# Shaping a minibinder for a DUF4189 protein

The target is a DUF4189 domain-containing protein from Hyphomicrobium sp.: MGHAQSLLPAKEAGARYGQALGAIEICIGSKLTAKAEELKSTYSDSNAETFTTEAAKVFQAWAAVKNCNRAKDPNQCKIIMDKSCTAAFAEIGPTGTAYPGLLEPPQNERDPASQSP

The starting design is a 64-residue minibinder: NLSEEEIQEIIEKILFILWKIIQKRVANGEVSEEEGDVLFMRSFISAVKDFMDEVEEERKKKKQ

Modelled complex:
Amino acid sequence: MGHAQSLLPAKEAGARYGQALGAIEICIGSKLTAKAEELKSTYSDSNAETFTTEAAKVFQAWAAVKNCNRAKDPNQCKIIMDKSCTAAFAEIGPTGTAYPGLLEPPQNERDPASQSP
Amino acid sequence: NLSEEEIQEIIEKILFILWKIIQKRVANGEVSEEEGDVLFMRSFISAVKDFMDEVEEERKKKKQ
């Protein structure tokens, strides 16, 4: 099958872009890719407005995850943040199932054999 | 009529409520841990979008 899916509806693409913007705020060392920036520039006119509106709403939800840590249960917030980051990479990371290649992982100091001190 | 601070507080409450709901489904075996993580984020984002749509609608009614 060809890659006709590379042109998502503006709302879905906006949601994925907002997810990427949110993820780089939580996933330390991750970065947007050139593919993410190209995705943003794909949409014009009313589709650009739909894209931007959806991206902002999704980003706002991610901002709430980032700012969770002052609440009743700061350990729970850290778990939520970590799992949110994992979920983002599962969907939009290099092998993401929804739209691969929007997030670049941190330079790898985290191989499985090497542990943090 | 809600302030930005009140909006953020409500979103934070939605976050914890949905987290607990999804974690119960994971614990009950209805979804895997990995599926639960994605379901949580999708459900949370959807709830925030719905809430923000209601906030916007309320503001329009007060202006008109």

The site is mostly helical. Target residues Val58, Ala61, Trp62, Ala64, Val65 and Ile80 offer nonpolar surface, while Glu54, Lys57, Lys83 and Glu91 supply charge. The binder lays two helices across it.

Every structure and binding outcome here is computed, and none is measured. Each candidate carries mutations to the parent, the best binder so far.

1. Problem: Could L15M/F44A cost the binder some of its grip? Solution: Yes, the predicted grip loosens sharply. In the parent, Leu15 on the first helix touches target Cys68, and Phe44 on the second covers target Ala61, Ala64 and Val65. The candidate cannot be placed reliably on the target. Losing the ring may leave a hollow, though the two mutations cannot be judged separately.

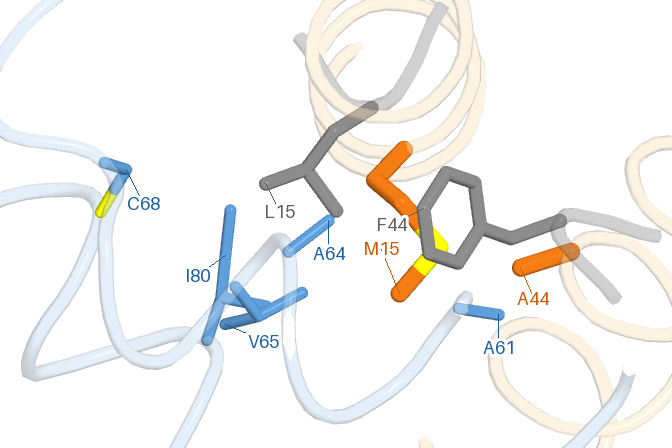
L15M/F44A near target Ala61, Val65 and Cys68, with old side chains gray, new ones orange and target residues blue. These views use one predicted model apiece and draw its polar contacts as dashes; the text goes by what most predictions agree on, which may be fewer bonds.

2. Problem: After L15I/F44M, does the binder bind more or less avidly? Solution: Less avidly, the prediction says. Ile15 trades target Cys68 for Ala64, Val65 and Ile80, while Met44 keeps target Ala61 and Val65 but loses Ala64. Binder Met41 also shifts away from target Val65 and Ser84. Both replacements are hydrophobic, so shape probably matters as well as greasiness.

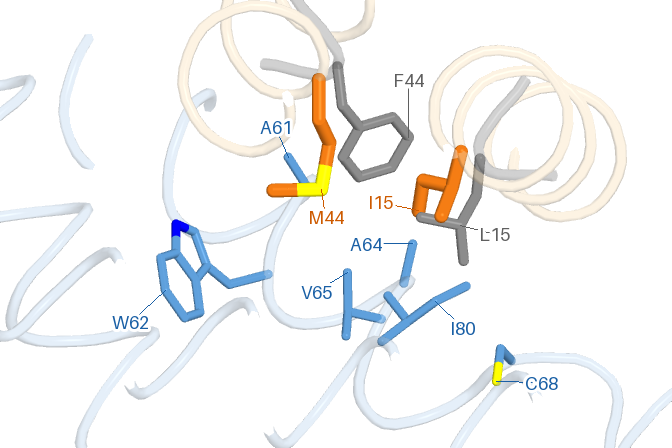
L15I/F44M beside target Ala61, Ala64, Val65, Cys68 and Ile80.

3. Problem: Is F16L/D37E a good or bad idea for binding? Solution: Neither, really, as predicted binding holds steady. Phe16 rests against target Cys68, Ala71, Cys77 and Ile80, a patch that leucine only grazes. Glu37 preserves the salt bridge to target Lys83 and also reaches Thr86. Losses and gains may cancel, and the parent stays.

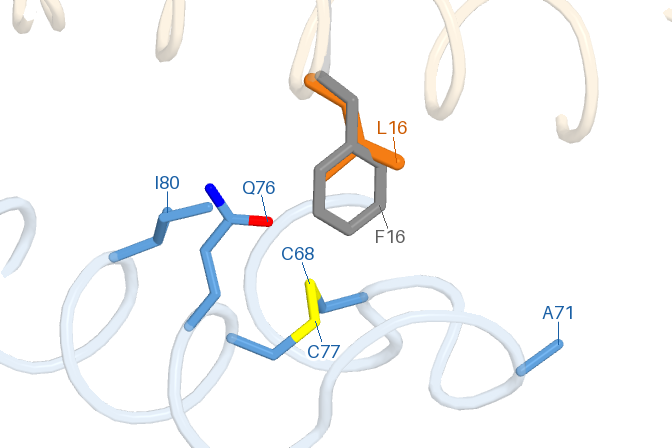
F16L among target Cys68, Ala71, Gln76, Cys77 and Ile80.

4. Problem: How does predicted affinity change with Q8I/L15E? Solution: It falls. Gln8 only brushes target Arg70 in the parent, while Leu15 meets target Cys68. The candidate has no dependable bound structure to inspect, but a plausible cost is stripping water from a charged glutamate beside a nonpolar surface.

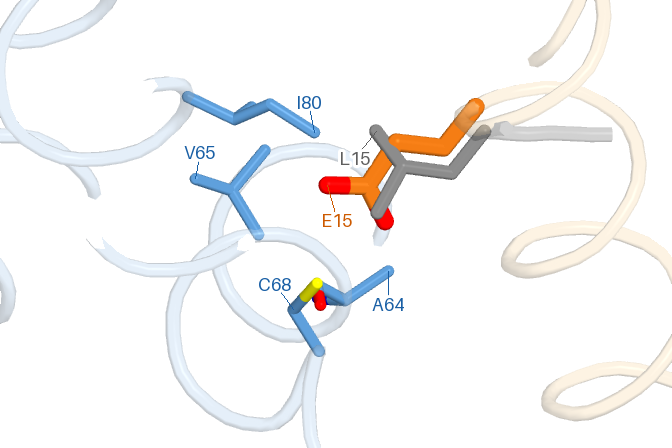
L15E near target Ala64, Val65, Cys68 and Ile80.

5. Problem: Weaker or stronger, the binder with E33H/F44D? Solution: Predicted to be far weaker. Glu33 has only a glancing contact with target Lys83, whereas Phe44 sits on the target's alanine and valine patch. No convincing complex emerges. Aspartate is the likelier culprit, since it puts a short, charged group where a broad hydrophobic ring lay.

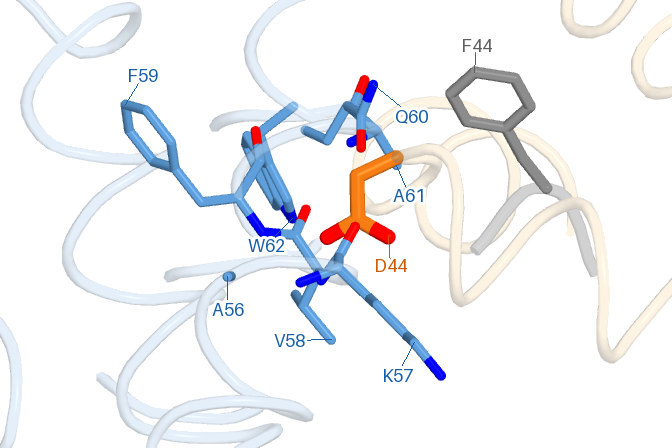
F44D, laid onto the parent's pose, near target Lys57, Val58, Ala61 and Trp62.

6. Problem: Could K49V loosen the binder's hold? Solution: No, the predicted grip tightens. Lys49, on the second helix, lies against target Glu54 and Lys57 and forms a salt bridge with the glutamate. Valine gives up that bridge and meets target Lys57 and Val58, while binder Met52 also reaches Lys57. Nonpolar packing, and one less positive charge beside a lysine, may outweigh the lost pairing. This candidate becomes the parent.

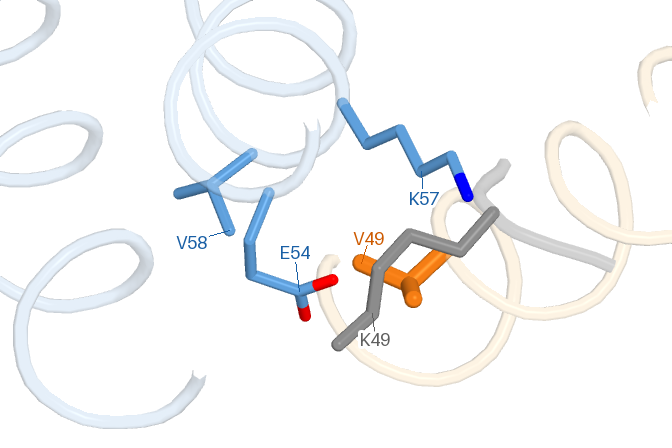
K49V beside target Glu54, Lys57 and Val58.

7. Problem: With F16H/F44P, is binding more or less avid? Solution: Much less avid, by prediction. The parent's Phe16 contacts target Cys68, Cys77 and Ile80, and its Phe44 contacts target Ala61 and Val65. The candidate finds no trustworthy placement. Histidine is more polar than phenylalanine and proline interrupts a helix's backbone hydrogen bonds, so both packing and fold may suffer.

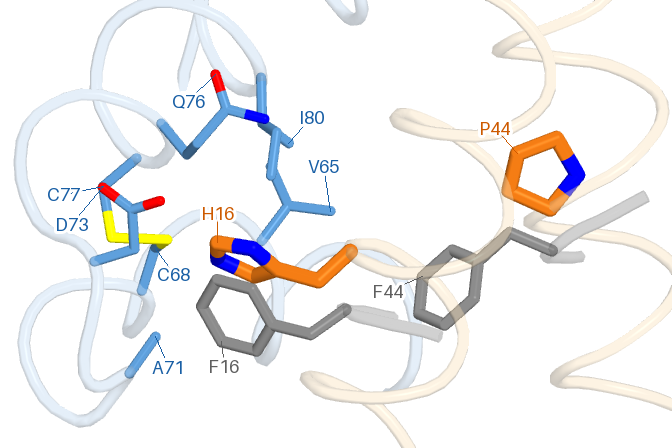
F16H/F44P near target Val65, Cys68, Cys77 and Ile80.

8. Problem: What about M41L, good idea or bad? Solution: Neither, with computed binding about level. Met41, on the second helix, touches target Trp62, Ser84 and Ala87. Leucine keeps Trp62 and Ala87 and exchanges Ser84 for Ala88. This spot seems to accept either medium-sized hydrophobic side chain, and the parent keeps methionine.

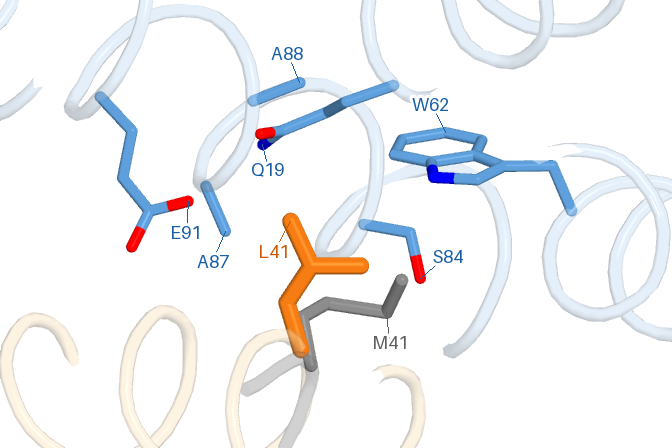
M41L among target Trp62, Ser84, Ala87 and Ala88.

9. Problem: What happens to predicted affinity with L18E/W19F? Solution: It rises. Phe19 loses tryptophan's hydrogen bond to target Gln76 but still nestles against Gln76, Ile79, Ile80 and Lys83, and binder Leu15 now reaches target Ile80. Position 18 has no lasting target contact before or after. The smaller ring may seat better, or glutamate may suit a position away from the interface. Both mutations carry forward.

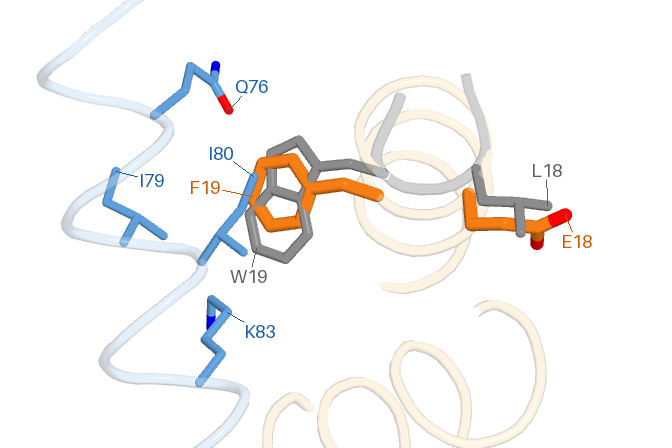
L18E/W19F with target Gln76, Ile79, Ile80 and Lys83.

10. Problem: Is the binder weaker or stronger with D37Y/V48F? Solution: Neither, in the prediction. Val48 touches target Ala61, and phenylalanine extends that contact to Gln60 and Ala64. Tyr37 stays against target Lys83 without aspartate's salt bridge, and binder Glu33 loses its bridge to the same lysine. Extra packing may offset the lost charge pairs. The parent is unchanged.

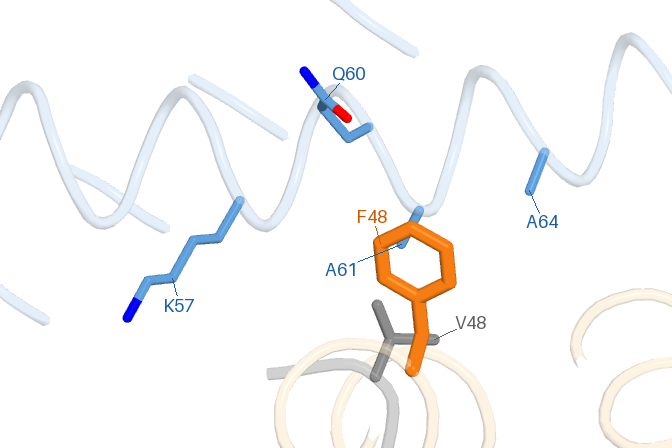
V48F beside target Lys57, Gln60, Ala61 and Ala64.

11. Problem: Could Q8L/F44W cost the binder some grip? Solution: Yes, the modelled grip loosens greatly. Position 8 loses a faint contact with target Gln60. Where Phe44 lies on target Ala61 and Val65, tryptophan hydrogen bonds to the Ala61 backbone and rests on Ala64 and Val65. Binder Phe19 loses target Ile79. The larger ring may wedge the surfaces apart, but the contacts alone do not explain so large a drop.

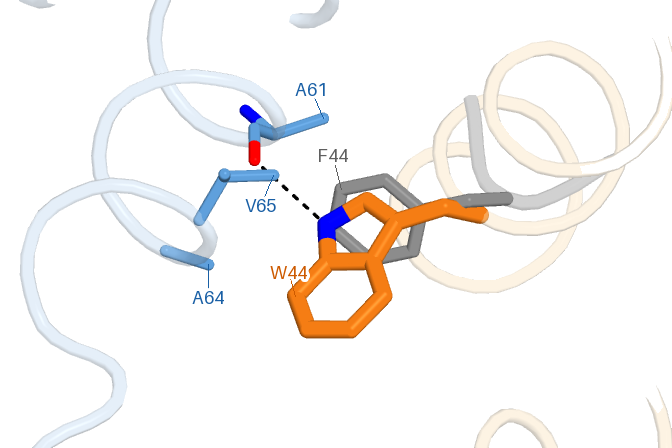
F44W against target Ala61, Ala64 and Val65.

12. Problem: After I11A/E12I, does the binder bind more or less avidly? Solution: More avidly, the prediction suggests. Ile11 touches target Gln60 and Ala64, whereas alanine just skims Ala64. Position 12, which has no consistent partner as glutamate, now meets target Ala64, Asn67 and Arg70. Binder Gln8 also gains hydrogen bonds to the target backbone at Gln60 and Ala64. Moving the bulk along by one residue may let the first helix settle closer. The pair joins the parent.

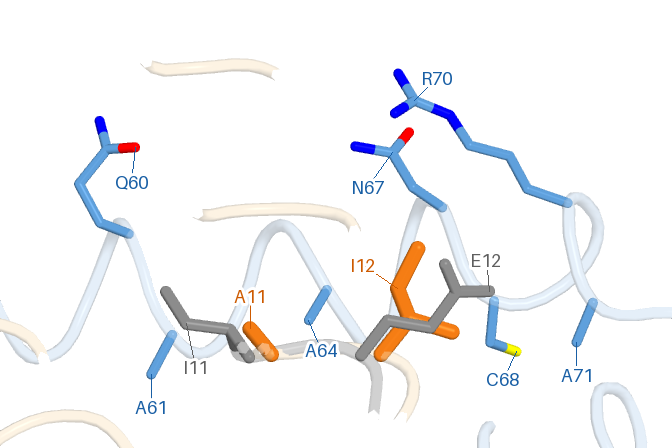
I11A/E12I near target Gln60, Ala64, Asn67 and Arg70.

13. Problem: Good idea or bad idea for binding, V49P? Solution: Bad idea, as predicted binding drops steeply. Proline touches target Lys57 just as valine does, yet binder Gln8 loses a hydrogen bond to target Asn67 and binder Val38 leaves target Ala87. These distant changes suggest that proline distorts the second helix and shifts how the binder sits.

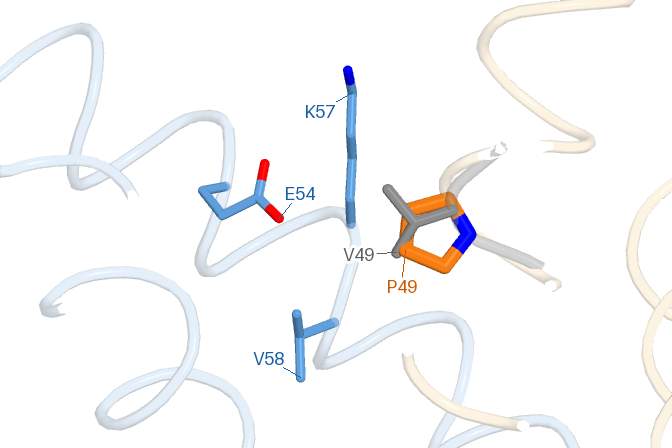
V49P beside target Glu54, Lys57 and Val58.

14. Problem: How does predicted affinity respond to F19W/V49A? Solution: It falls. Tryptophan restores the hydrogen bond to target Gln76, but binder Phe16 loses target Cys77, and Ala49 hardly reaches target Lys57, valine's partner. Either mutation could be responsible, and the regained bond does not appear to compensate.

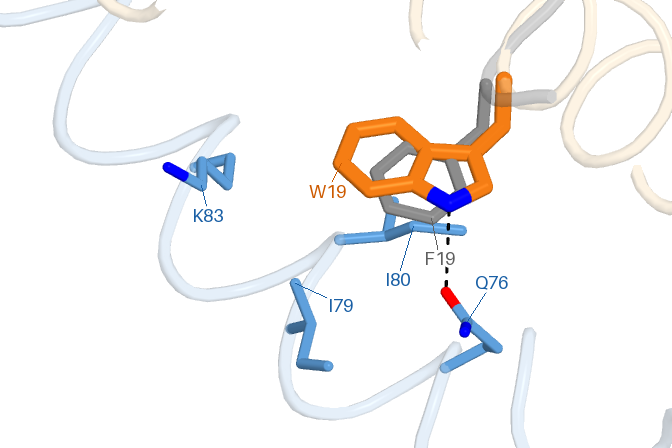
F19W among target Gln76, Ile79, Ile80 and Lys83.

15. Problem: Weaker or stronger with A11R/F16Y? Solution: Neither, as computed. Arg11 reaches further than alanine to hydrogen bond with target Gln60. Tyr16 bonds to the backbone of target Cys68 but gives up phenylalanine's contacts with Asp73 and Cys77. Binder Gln8 loses its bonds to the target backbone, so this looks like an even trade. The parent stays.

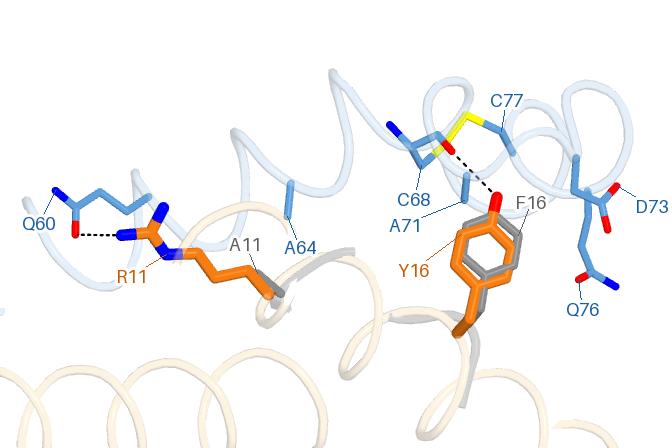
A11R/F16Y near target Gln60, Cys68, Asp73 and Cys77.

16. Problem: Could D37I/F51L weaken the binder's grip? Solution: No, the predicted grip stays much as before. Ile37 replaces the salt bridge to target Lys83 with wider packing across Lys83, Thr86 and Ala87, which may make up the difference. Neither residue at binder position 51 keeps contact with the target. The mutations are not retained.

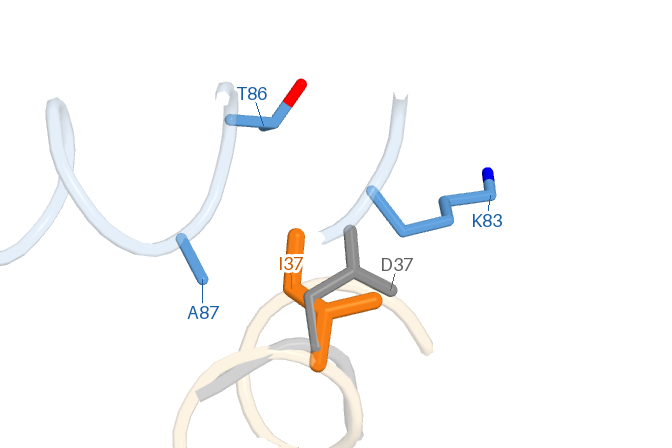
D37I beside target Lys83, Thr86 and Ala87.

17. Problem: With D37E alone, is binding more or less avid? Solution: Apparently neither, since modelled binding looks unchanged. Glutamate keeps aspartate's salt bridge to target Lys83 and adds a contact with Thr86. The extra reach seems to buy little, and the parent keeps Asp37.

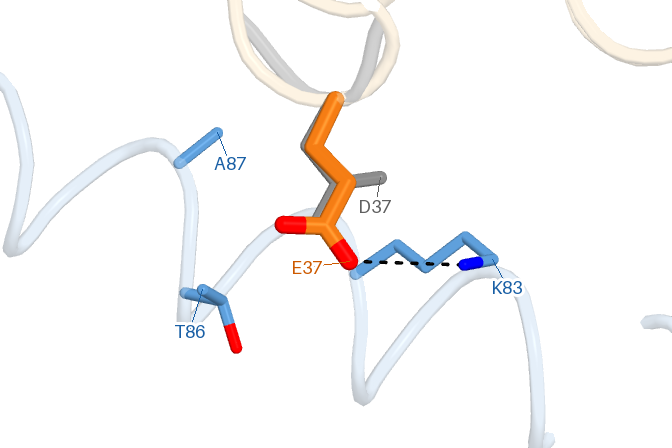
D37E beside target Lys83, Thr86 and Ala87.

18. Problem: Is L15Y/V49A a good or bad idea? Solution: A bad one, with a large drop in predicted binding. In the parent, Leu15 tucks against target Val65 and Ile80, and Val49 against target Lys57. The candidate has no reliable bound arrangement. V49A also appears in the milder loss of candidate 14, which hints that a bulky, polar-tipped tyrosine fits poorly at position 15.

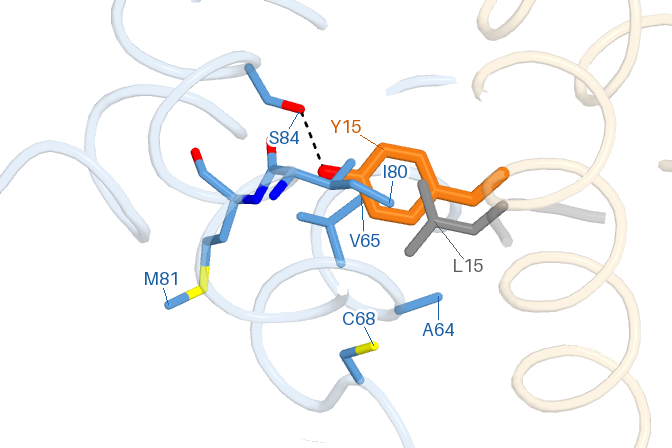
L15Y near target Val65, Cys68, Ile80 and Ser84.

The best design is candidate 12, which carries I11A/E12I/L18E/W19F/K49V relative to the start. It is predicted to bind far better than the starting design, with a confidently modelled interface.

Its sequence is: NLSEEEIQEIAIKILFIEFKIIQKRVANGEVSEEEGDVLFMRSFISAVVDFMDEVEEERKKKKQ

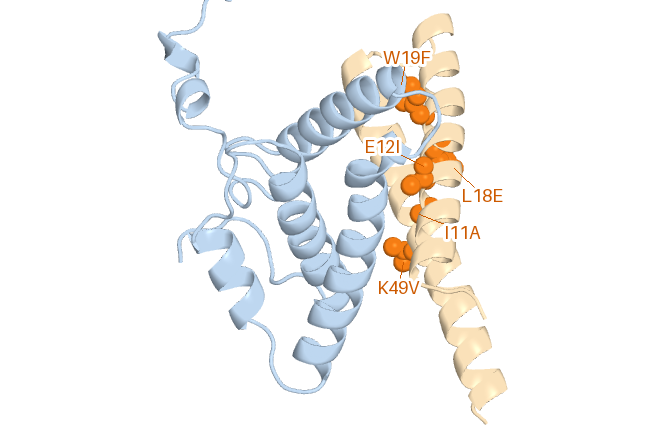
The final complex, with the target pale blue, the binder pale orange and side chains that differ from the start as orange spheres.

So what does this target want? The predictions favor a closely fitted hydrophobic core. On the binder's first helix, Leu15, Phe16 and Phe19 gather around target Ile80. On the second, Phe44 covers target Ala61 and Val65, and methionine or leucine at 41 meets target Trp62. Position 16 has some latitude, since candidates with leucine or tyrosine there hold level.

Around that core, the predictions favor valine at binder position 49, against target Lys57. They also favor a small residue at 11 paired with isoleucine at 12, an arrangement in which binder Gln8 hydrogen bonds to the target backbone. Phe19 is favored in company with Glu18. Salt bridges complete the interface, joining binder Glu5 to target Arg70, binder Glu33 and Asp37 to target Lys83, binder Arg42 to target Glu91, and binder Asp53 to target Lys57, although position 37 seems not to need its charge.

The predictions argue against proline in the second helix and against replacing binder Leu15 or Phe44. Every candidate that alters either residue fares worse, though each also carries a second mutation. An added hydrogen bond is no guarantee of better predicted binding here, especially when it comes at the expense of existing packing.